# Reshaping a helical minibinder against a CheW-like domain

The starting design is a helical minibinder of 93 residues, modelled against the strands of a CheW-like domain-containing protein from Armatimonadota. All structures and binding effects here are predictions, not measurements, and may be mistaken.

Target: MADNKYVIFKLGSERYGLPIESVERILPAQAVTKIPKTPKMLLGVFELRGTTIPTIDARIRFEMPEVDDSRNFVVILTDAGRCALRVDYVDGIQTFDEEQVDEKTSILEDRNDEMLAGIGKDGDVLTVLLNPSHVVPKNLKGKIAAAA

Starting binder: RREEFREILRRLVANPEGRERLAQLRPEFRRAGLSDEIIDRLMTFLIDFAIKPDEEDFEEAFDELMDVAGEMDSDEYRHFFNLLRELAEEVEQ

Here is the predicted structure of the unmutated complex.
Amino acid sequence: MADNKYVIFKLGSERYGLPIESVERILPAQAVTKIPKTPKMLLGVFELRGTTIPTIDARIRFEMPEVDDSRNFVVILTDAGRCALRVDYVDGIQTFDEEQVDEKTSILEDRNDEMLAGIGKDGDVLTVLLNPSHVVPKNLKGKIAAAA
Amino acid sequence: RREEFREILRRLVANPEGRERLAQLRPEFRRAGLSDEIIDRLMTFLIDFAIKPDEEDFEEAFDELMDVAGEMDSDEYRHFFNLLRELAEEVEQ
């Protein structure tokens, strides 16, 4: 049973969590094969054990300034298929009990923000908990599925 | 020595508590004085172990971990090895 556990990754000083059951692999960041005429956040594809994996840059997806030293890919299973998320680095795994999670109702902006599942609290440290099926923008789900 | 290290990691990965403990070692490595570059490389593979153990993935990750360990000085390596050995003993109790 892996509920309440999250893989924690960083973008700058910001902490984000993905449900551990949605994460298949953690890899060092690596070169990808670019696909012409695709949105900037879709960096390209790489092959993992015979499967083609499309890769999205998390900083671009979250509208943050880009960096050139991202260290990890997080391979996740989404409703559009497998996708890698390029992140600054993976920090570890953390459990948030139900009482430690503020769901997206009172504090979180509810505008088109299906990506957020809630906020994990550990004292003063906050972690943005993500819904893996919504990390991929709706307009890219077809392209992610076609790469399979 | 390499084989002893492999066996320690296999025991930790086979146990759910061991996998969880591996994913939480970043503060321990920082306290041991390892550089952030080395820590990031170690944690990538340790966290990957913690998510889903798989025989082919284990051997690939183990080889990478041993490459990182080879960049440590002898005090760093000894601390790293002892930390994992002690953790494996704790988890099996």

The binder's helix 3 lies along the target's Arg25 to Pro28 and also reaches Val90 to Ile93. Helix 2 meets the target's Tyr89 to Ile93, while helix 4 and the loop before it face the target's Arg25 and Arg49. Each step changes the binder and is compared with the parent, the best design up to that point.

## Helix 3 and its neighbours

Step 1. What does Ala23Val/Ile51Phe/Glu56Lys do? The binder's Ala23 touches target Ile93, Ile51 rests on target Val7, Val23 and Ile26, and Glu56 forms a salt bridge with target Arg49.

Result: Predicted affinity falls sharply, and the parent stays. The new valine still touches Ile93, and Phe51 trades Val7 for target Ile20. Lys56 puts a positive charge near target Arg25, so repulsion may contribute, though the added bulk could also matter.

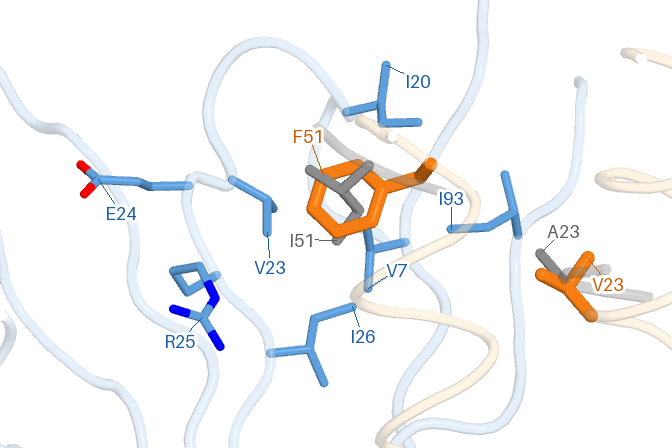
Ile51Phe and Ala23Val near target Val7, Ile20, Val23, Ile26 and Ile93, with old side chains gray, new ones orange and target residues blue. Only one of the repeated predictions is pictured each time, with dashes for its possible hydrogen bonds; some don't hold up in repeat predictions, and the text doesn't count them.

Step 2. How does Glu64Tyr fare, at a helix 4 position with no steady target contact?

Result: Predicted affinity is essentially unchanged, and the parent is retained. The tyrosine finds no lasting partner either, which probably explains the lack of benefit.

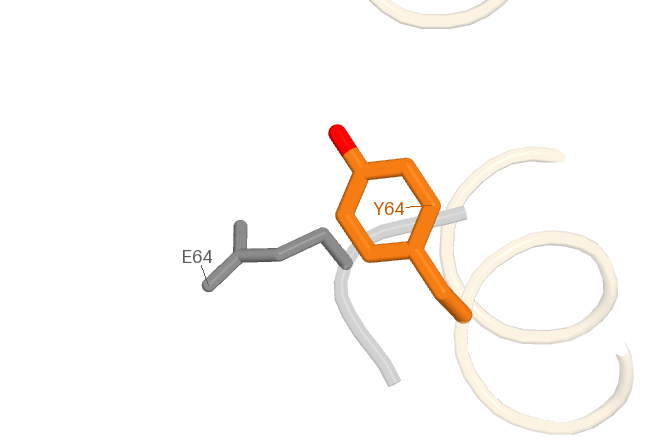
Glu64Tyr, with no target residue near enough to draw.

Step 3. What follows from Glu37Asp/Asp48Glu on helix 3? Glu37 has no steady partner. Asp48 packs against target Arg25 and Ile26, pairing with the arginine and hydrogen bonding to the Ile26 backbone.

Result: Predicted affinity rises, and both changes enter the parent. Asp37 gains a salt bridge with target Arg71, while the longer Glu48 preserves its salt bridge and backbone bond. The added charge pair is a plausible cause, but neither change is tested alone.

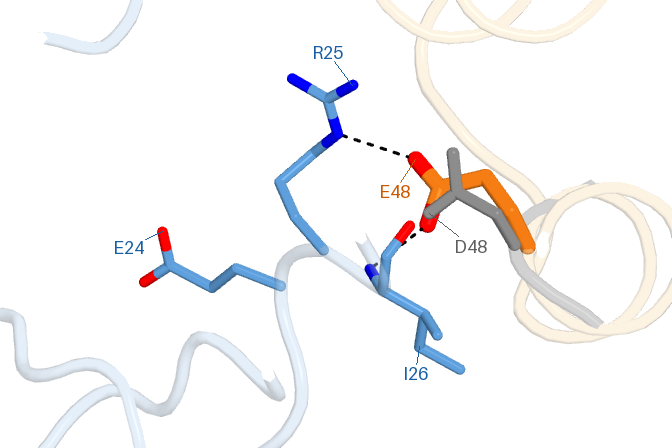
Asp48Glu beside target Glu24, Arg25 and Ile26.

Step 4. What happens with Thr44Ser/Ile51Asn/Glu56Trp? Thr44 lies against target Ile26 to Pro28 and hydrogen bonds to target Asn72. Ile51 contacts target Ile20, Val23, Arg25 and Ile26, and Glu56 pairs with target Arg49.

Result: Predicted affinity falls steeply, and the changes are dropped. The binder cannot be placed reliably, so its new contacts are unknown. Putting a polar amide on a largely hydrophobic patch and removing a salt bridge may both be costly.

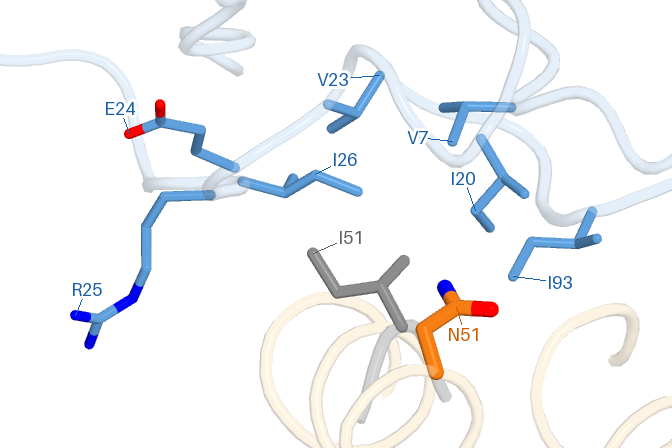
Ile51Asn among target Val7, Ile20, Val23, Arg25 and Ile26.

## The target's arginines and the Tyr89 to Ile93 strand

Step 5. What is the effect of Arg26Asn/Asp37Ser/Glu60Arg? The binder's Arg26 touches target Tyr89, bonds to the Val90 backbone and pairs with Asp91. Asp37 pairs with target Arg71, and Glu60 with target Arg25 and Arg49.

Result: There is a large fall in predicted affinity, with no trustworthy bound arrangement, so the parent stands. Each change removes a charge that complements the target, and Arg60 could also repel the arginines it would face.

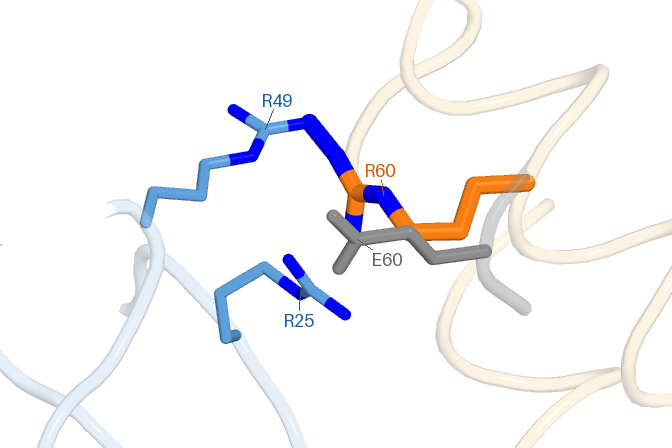
Glu60Arg with target Arg25 and Arg49.

Step 6. How does the design respond to Glu48Ile/Asp57Val? Both acids form salt bridges with target Arg25. Glu48 also bonds to the target's Ile26 backbone, and Asp57 also pairs with target Arg49.

Result: Predicted affinity falls a long way, and the position of the binder becomes uncertain. Neither change is kept. Hydrocarbon side chains cannot offset an arginine's charge or accept a backbone hydrogen bond, which likely accounts for the loss.

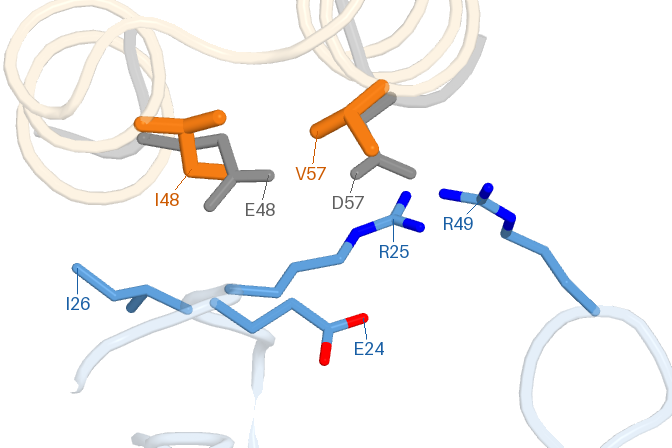
Asp57Val and Glu48Ile near target Arg25, Ile26 and Arg49.

Step 7. What comes of Glu20Gln/Ala23Leu/Ile47Pro? In this parent, Glu20 has no steady contact, Ala23 touches target Ile93, and Ile47 nestles against target Ile26, Val90, Gly92 and Ile93.

Result: Predicted affinity falls, leaving the parent in place. Gln20 bonds to the Ile93 backbone and Leu23 reaches Gly92, but Pro47 loses Gly92 and Ile93, and the binder's Arg26 lets go of the strand. Proline may distort helix 3, or leucine may crowd helix 2 out of position.

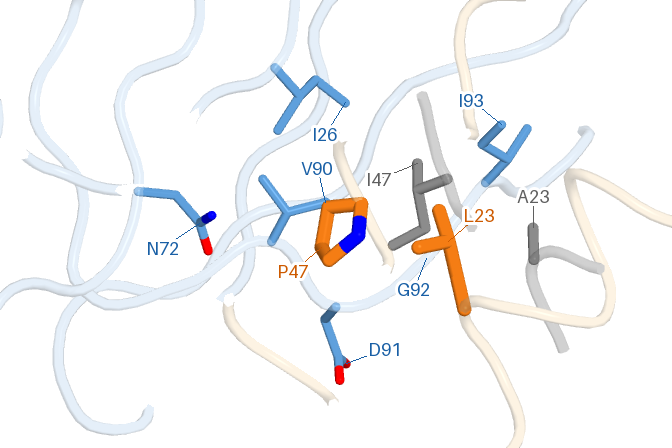
Ile47Pro and Ala23Leu beside target Ile26 and Val90 to Ile93.

Step 8. What does Asp54Asn/Glu56Ser bring? Asp54, in the loop after helix 3, only grazes target Arg49, whereas Glu56 packs against it and forms a salt bridge.

Result: The pair is rejected because predicted affinity falls. Neither new residue holds a steady contact, and the binder's Asp57 loses target Arg25. The acids seem to work as a cluster, so removing some charges may unsettle their neighbours.

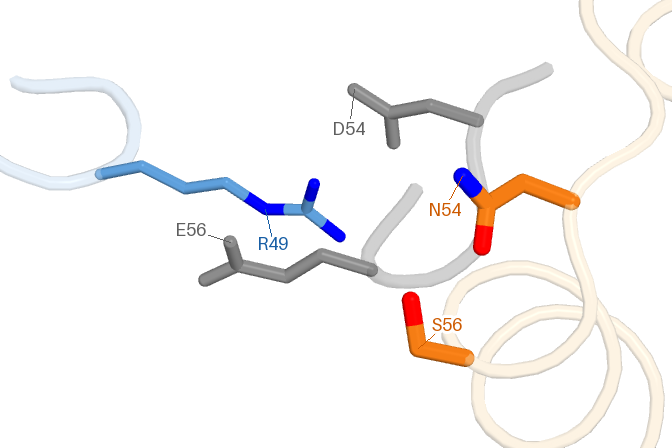
Glu56Ser and Asp54Asn with target Arg49.

Step 9. How does Ala50Met/Glu60Tyr compare? Ala50, on helix 3, brushes target Ile20 and Ile93, and Glu60 pairs with target Arg25 and Arg49.

Result: Predicted affinity falls, and the parent carries on. Met50 packs against target Lys5 and Ile93, but Tyr60 hardly reaches Arg25, and the binder's Glu48 loses its backbone bond. The new packing apparently does not repay the lost polar contacts.

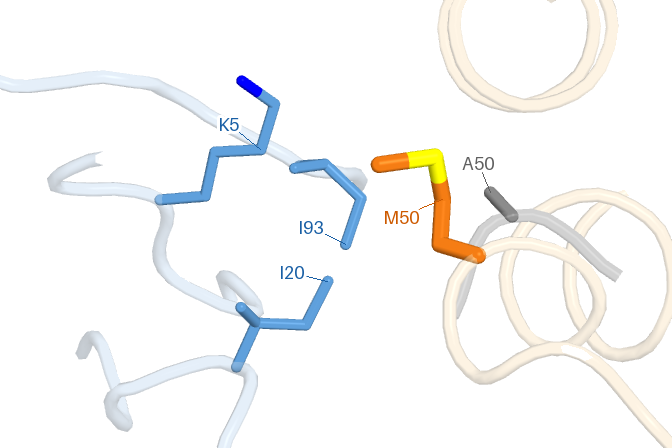
Ala50Met near target Lys5, Ile20 and Ile93.

## Along helix 3 and into helix 4

Step 10. What does Asp40Asn do on its own? Asp40 packs against target Arg71 and forms a salt bridge with it.

Result: Predicted affinity rises, making this the new parent. Asn40 still lies against Arg71, without the salt bridge, so the contacts do not explain the gain. With the binder's Asp37 already pairing with Arg71, a second acid may be unnecessary.

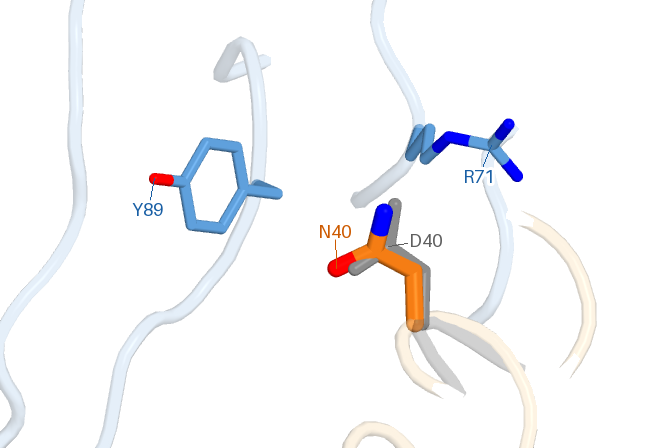
Asp40Asn beside target Arg71 and Tyr89.

Step 11. What happens with Thr44Gly/Lys52Ile? Thr44 packs on target Ile26 to Pro28 and bonds to target Asn72, while Lys52, in the loop, has no steady partner.

Result: Predicted affinity falls heavily, and the pair is discarded. Gly44 only skims Ile26 and Asn72, and Ile52 finds no lasting contact. The binder's Asn40 shifts from target Arg71 to Tyr89, and its Arg41 comes near Arg71. This step cannot show which change, or whether their combination, is responsible.

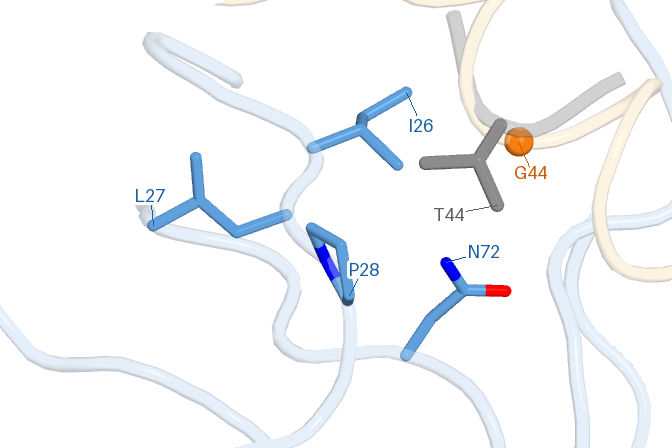
Thr44Gly with target Ile26, Leu27, Pro28 and Asn72.

Step 12. How does Glu64Tyr fare in the current parent, where Glu64 again lacks a steady contact?

Result: This time predicted affinity falls, and the parent is unchanged. Tyr64 remains without a partner, while the binder's Asp54 loses its salt bridge with target Arg49 and its Glu56 and Asp57 lose packing. Any effect is presumably indirect and depends on the surrounding sequence.

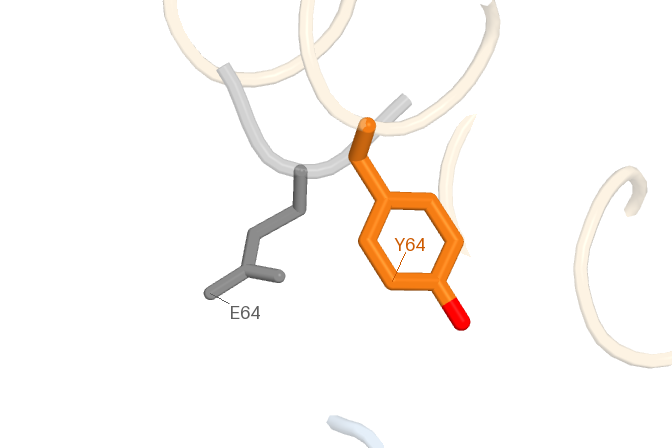
Glu64Tyr, with no target residue within drawing range.

Step 13. What follows from Ile47Thr/Glu60Asp? Ile47 contacts target Ile26, Val90, Gly92 and Ile93, and Glu60 now pairs with target Arg25.

Result: Predicted affinity holds about level, so the parent stays. Thr47 keeps the same neighbours, Asp60 switches to target Arg49, and the binder's Ala23 gains a backbone hydrogen bond with Ile93. Threonine retains isoleucine's branched shape and aspartate retains the charge, which may be why both are tolerated.

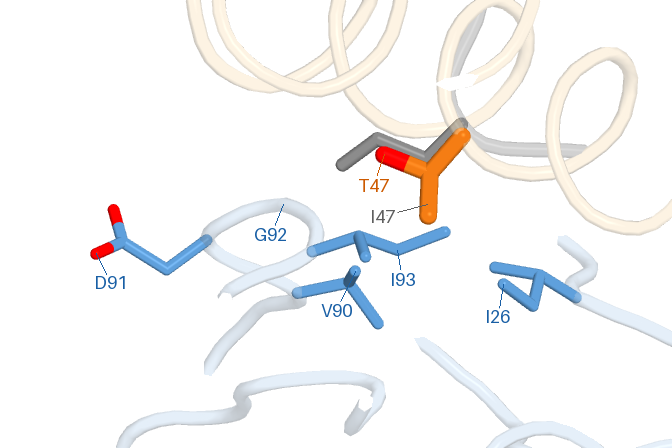
Ile47Thr against target Ile26 and Val90 to Ile93.

Step 14. What is the effect of Asp57Asn? Asp57, on helix 4, packs against target Arg25 and forms salt bridges with both Arg25 and Arg49.

Result: Predicted affinity falls, and the aspartate is retained. Asn57 makes only glancing contact with Arg49, and the binder's Asp54 loses its salt bridge there too. Because the amide is nearly the same size as the acid, charge is probably what matters.

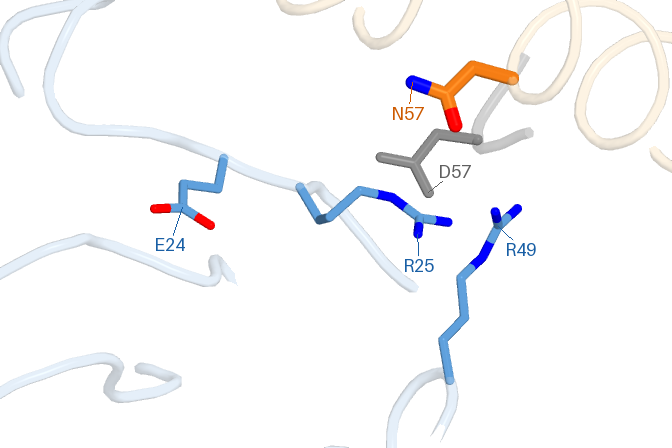
Asp57Asn near target Glu24, Arg25 and Arg49.

## Helix 2 and the rest of the binding face

Step 15. What does Pro16Gln/Ala23Ile/Ile47Met do? Pro16 has no steady contact, Ala23 touches target Ile93, and Ile47 sits against target Ile26, Val90, Gly92 and Ile93.

Result: A large fall in predicted affinity leaves the parent standing. Gln16 grazes target Lys5 and Ile23 still touches Ile93, but Met47 loses Ile93. The binder's Arg26 leaves the strand and ends up near the like charge of target Arg71. As in step 7, a bulkier residue 23 or a reshaped residue 47 may displace helix 2.

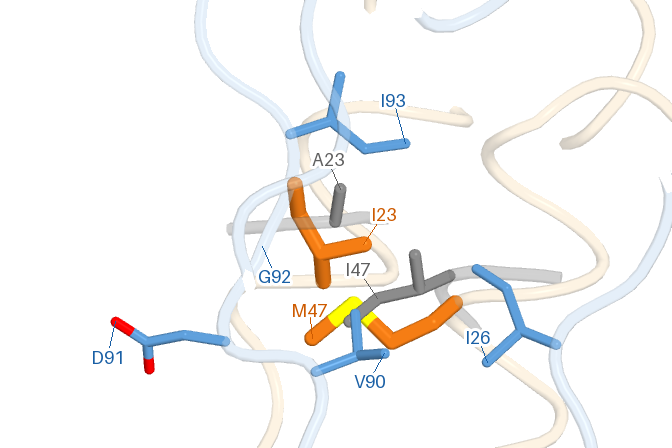
Ile47Met and Ala23Ile beside target Ile26 and Val90 to Ile93.

Step 16. How does Glu56Leu fare alone? Glu56 lies against target Arg49 and pairs with its charge.

Result: Predicted affinity falls, so the glutamate stays. Leu56 has no steady contact, and the binder's Asp54 and Asp57 lose salt bridges with target Arg49 and Arg25, respectively. Glu56 appears to help hold the whole acidic cluster in place.

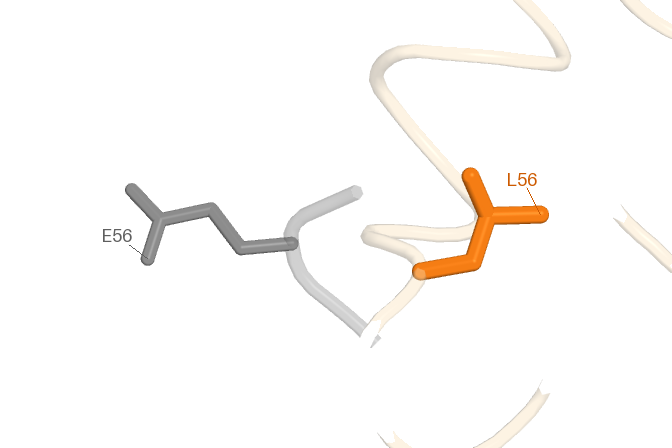
Glu56Leu, with the old binder overlaid on the new pose and no target residue close enough to draw.

Step 17. What comes of Arg26Met/Glu60Leu? The binder's Arg26 engages target Tyr89, the Val90 backbone and Asp91, while Glu60 pairs with target Arg25.

Result: Predicted affinity falls sharply, and both changes are set aside. Met26 only brushes Val90 and Asp91, and Leu60 scarcely meets target Arg49. Losing salt bridges on both sides of the interface is the likely cause, though their shares are unknown.

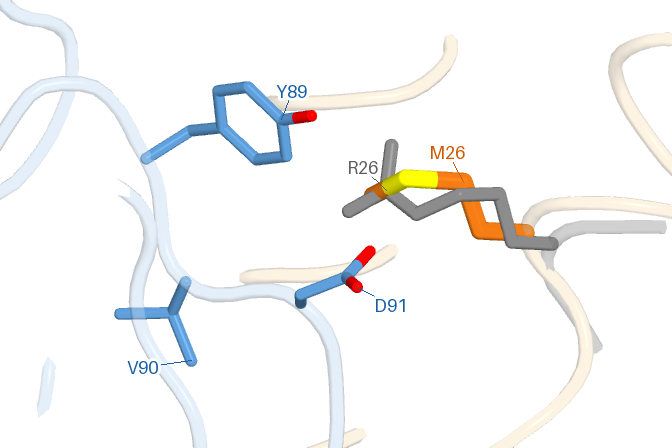
Arg26Met with target Tyr89, Val90 and Asp91.

Step 18. What happens with Phe29Leu/Thr44Gly/Ile47Thr? Phe29, on helix 2, has no steady target contact. Thr44 meets target Ile26 to Pro28 and Asn72, and Ile47 meets target Ile26, Val90, Gly92 and Ile93.

Result: Predicted affinity rises, and all three changes are kept. Leu29 has no steady partner and Gly44 makes only light contact. Thr47 keeps its packing and adds a hydrogen bond to the Gly92 backbone, while the binder's Ala23 bonds backbone to backbone with Ile93. The binder's Arg26 keeps Asp91 but loses Tyr89 and Val90. Given steps 11 and 13, the smaller side chains may work together to seat the binder differently, or Leu29 may act within the fold.

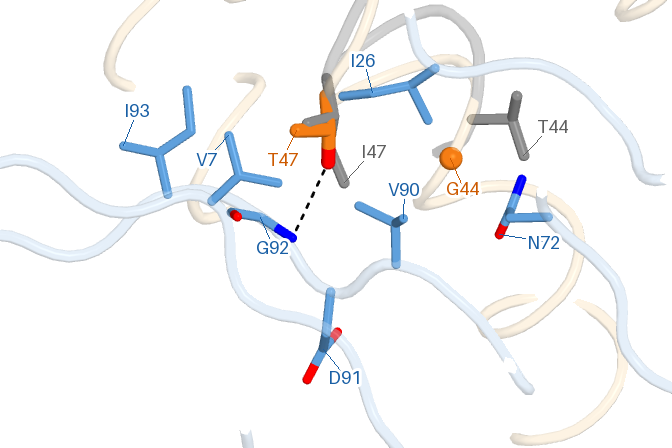
Ile47Thr and Thr44Gly near target Ile26, Asn72 and Val90 to Ile93.

## The resulting complex

The best design overall comes from step 18 and carries Phe29Leu/Glu37Asp/Asp40Asn/Thr44Gly/Ile47Thr/Asp48Glu. Its predicted affinity is far above that of the starting design, and its interface is modelled with confidence.

Final binder: RREEFREILRRLVANPEGRERLAQLRPELRRAGLSDDIINRLMGFLTEFAIKPDEEDFEEAFDELMDVAGEMDSDEYRHFFNLLRELAEEVEQ

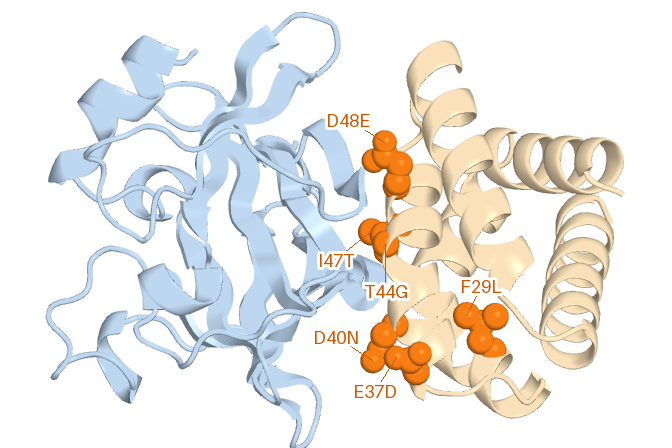
The whole final complex, with the target pale blue, the binder pale orange and side chains that differ from the start as orange spheres.

## What this target wants from a binder

The predictions favor an acidic cluster facing target Arg25 and Arg49, built from binder positions 48, 54, 56, 57 and 60. The evidence is clearest for Glu56 and Asp57, where single neutral replacements lower predicted affinity. Glu48 also bonds to the target's Ile26 backbone. At target Arg71, the favored arrangement is Asp37 with a neutral Asn40.

Along the target's Val90 to Ile93, the models favor a small Ala23, an Arg26 to pair with Asp91, and a branched residue at 47, either isoleucine or threonine. Ile51 suits the hydrophobic patch around target Ile20. Gly44 is favored only in company with Leu29 and Thr47.

The predictions disfavor positive or hydrophobic replacements in the acidic cluster. They also lean against bulk at 23, loss of Arg26, proline or methionine at 47, and phenylalanine or asparagine at 51, although each of these is tested only alongside other changes.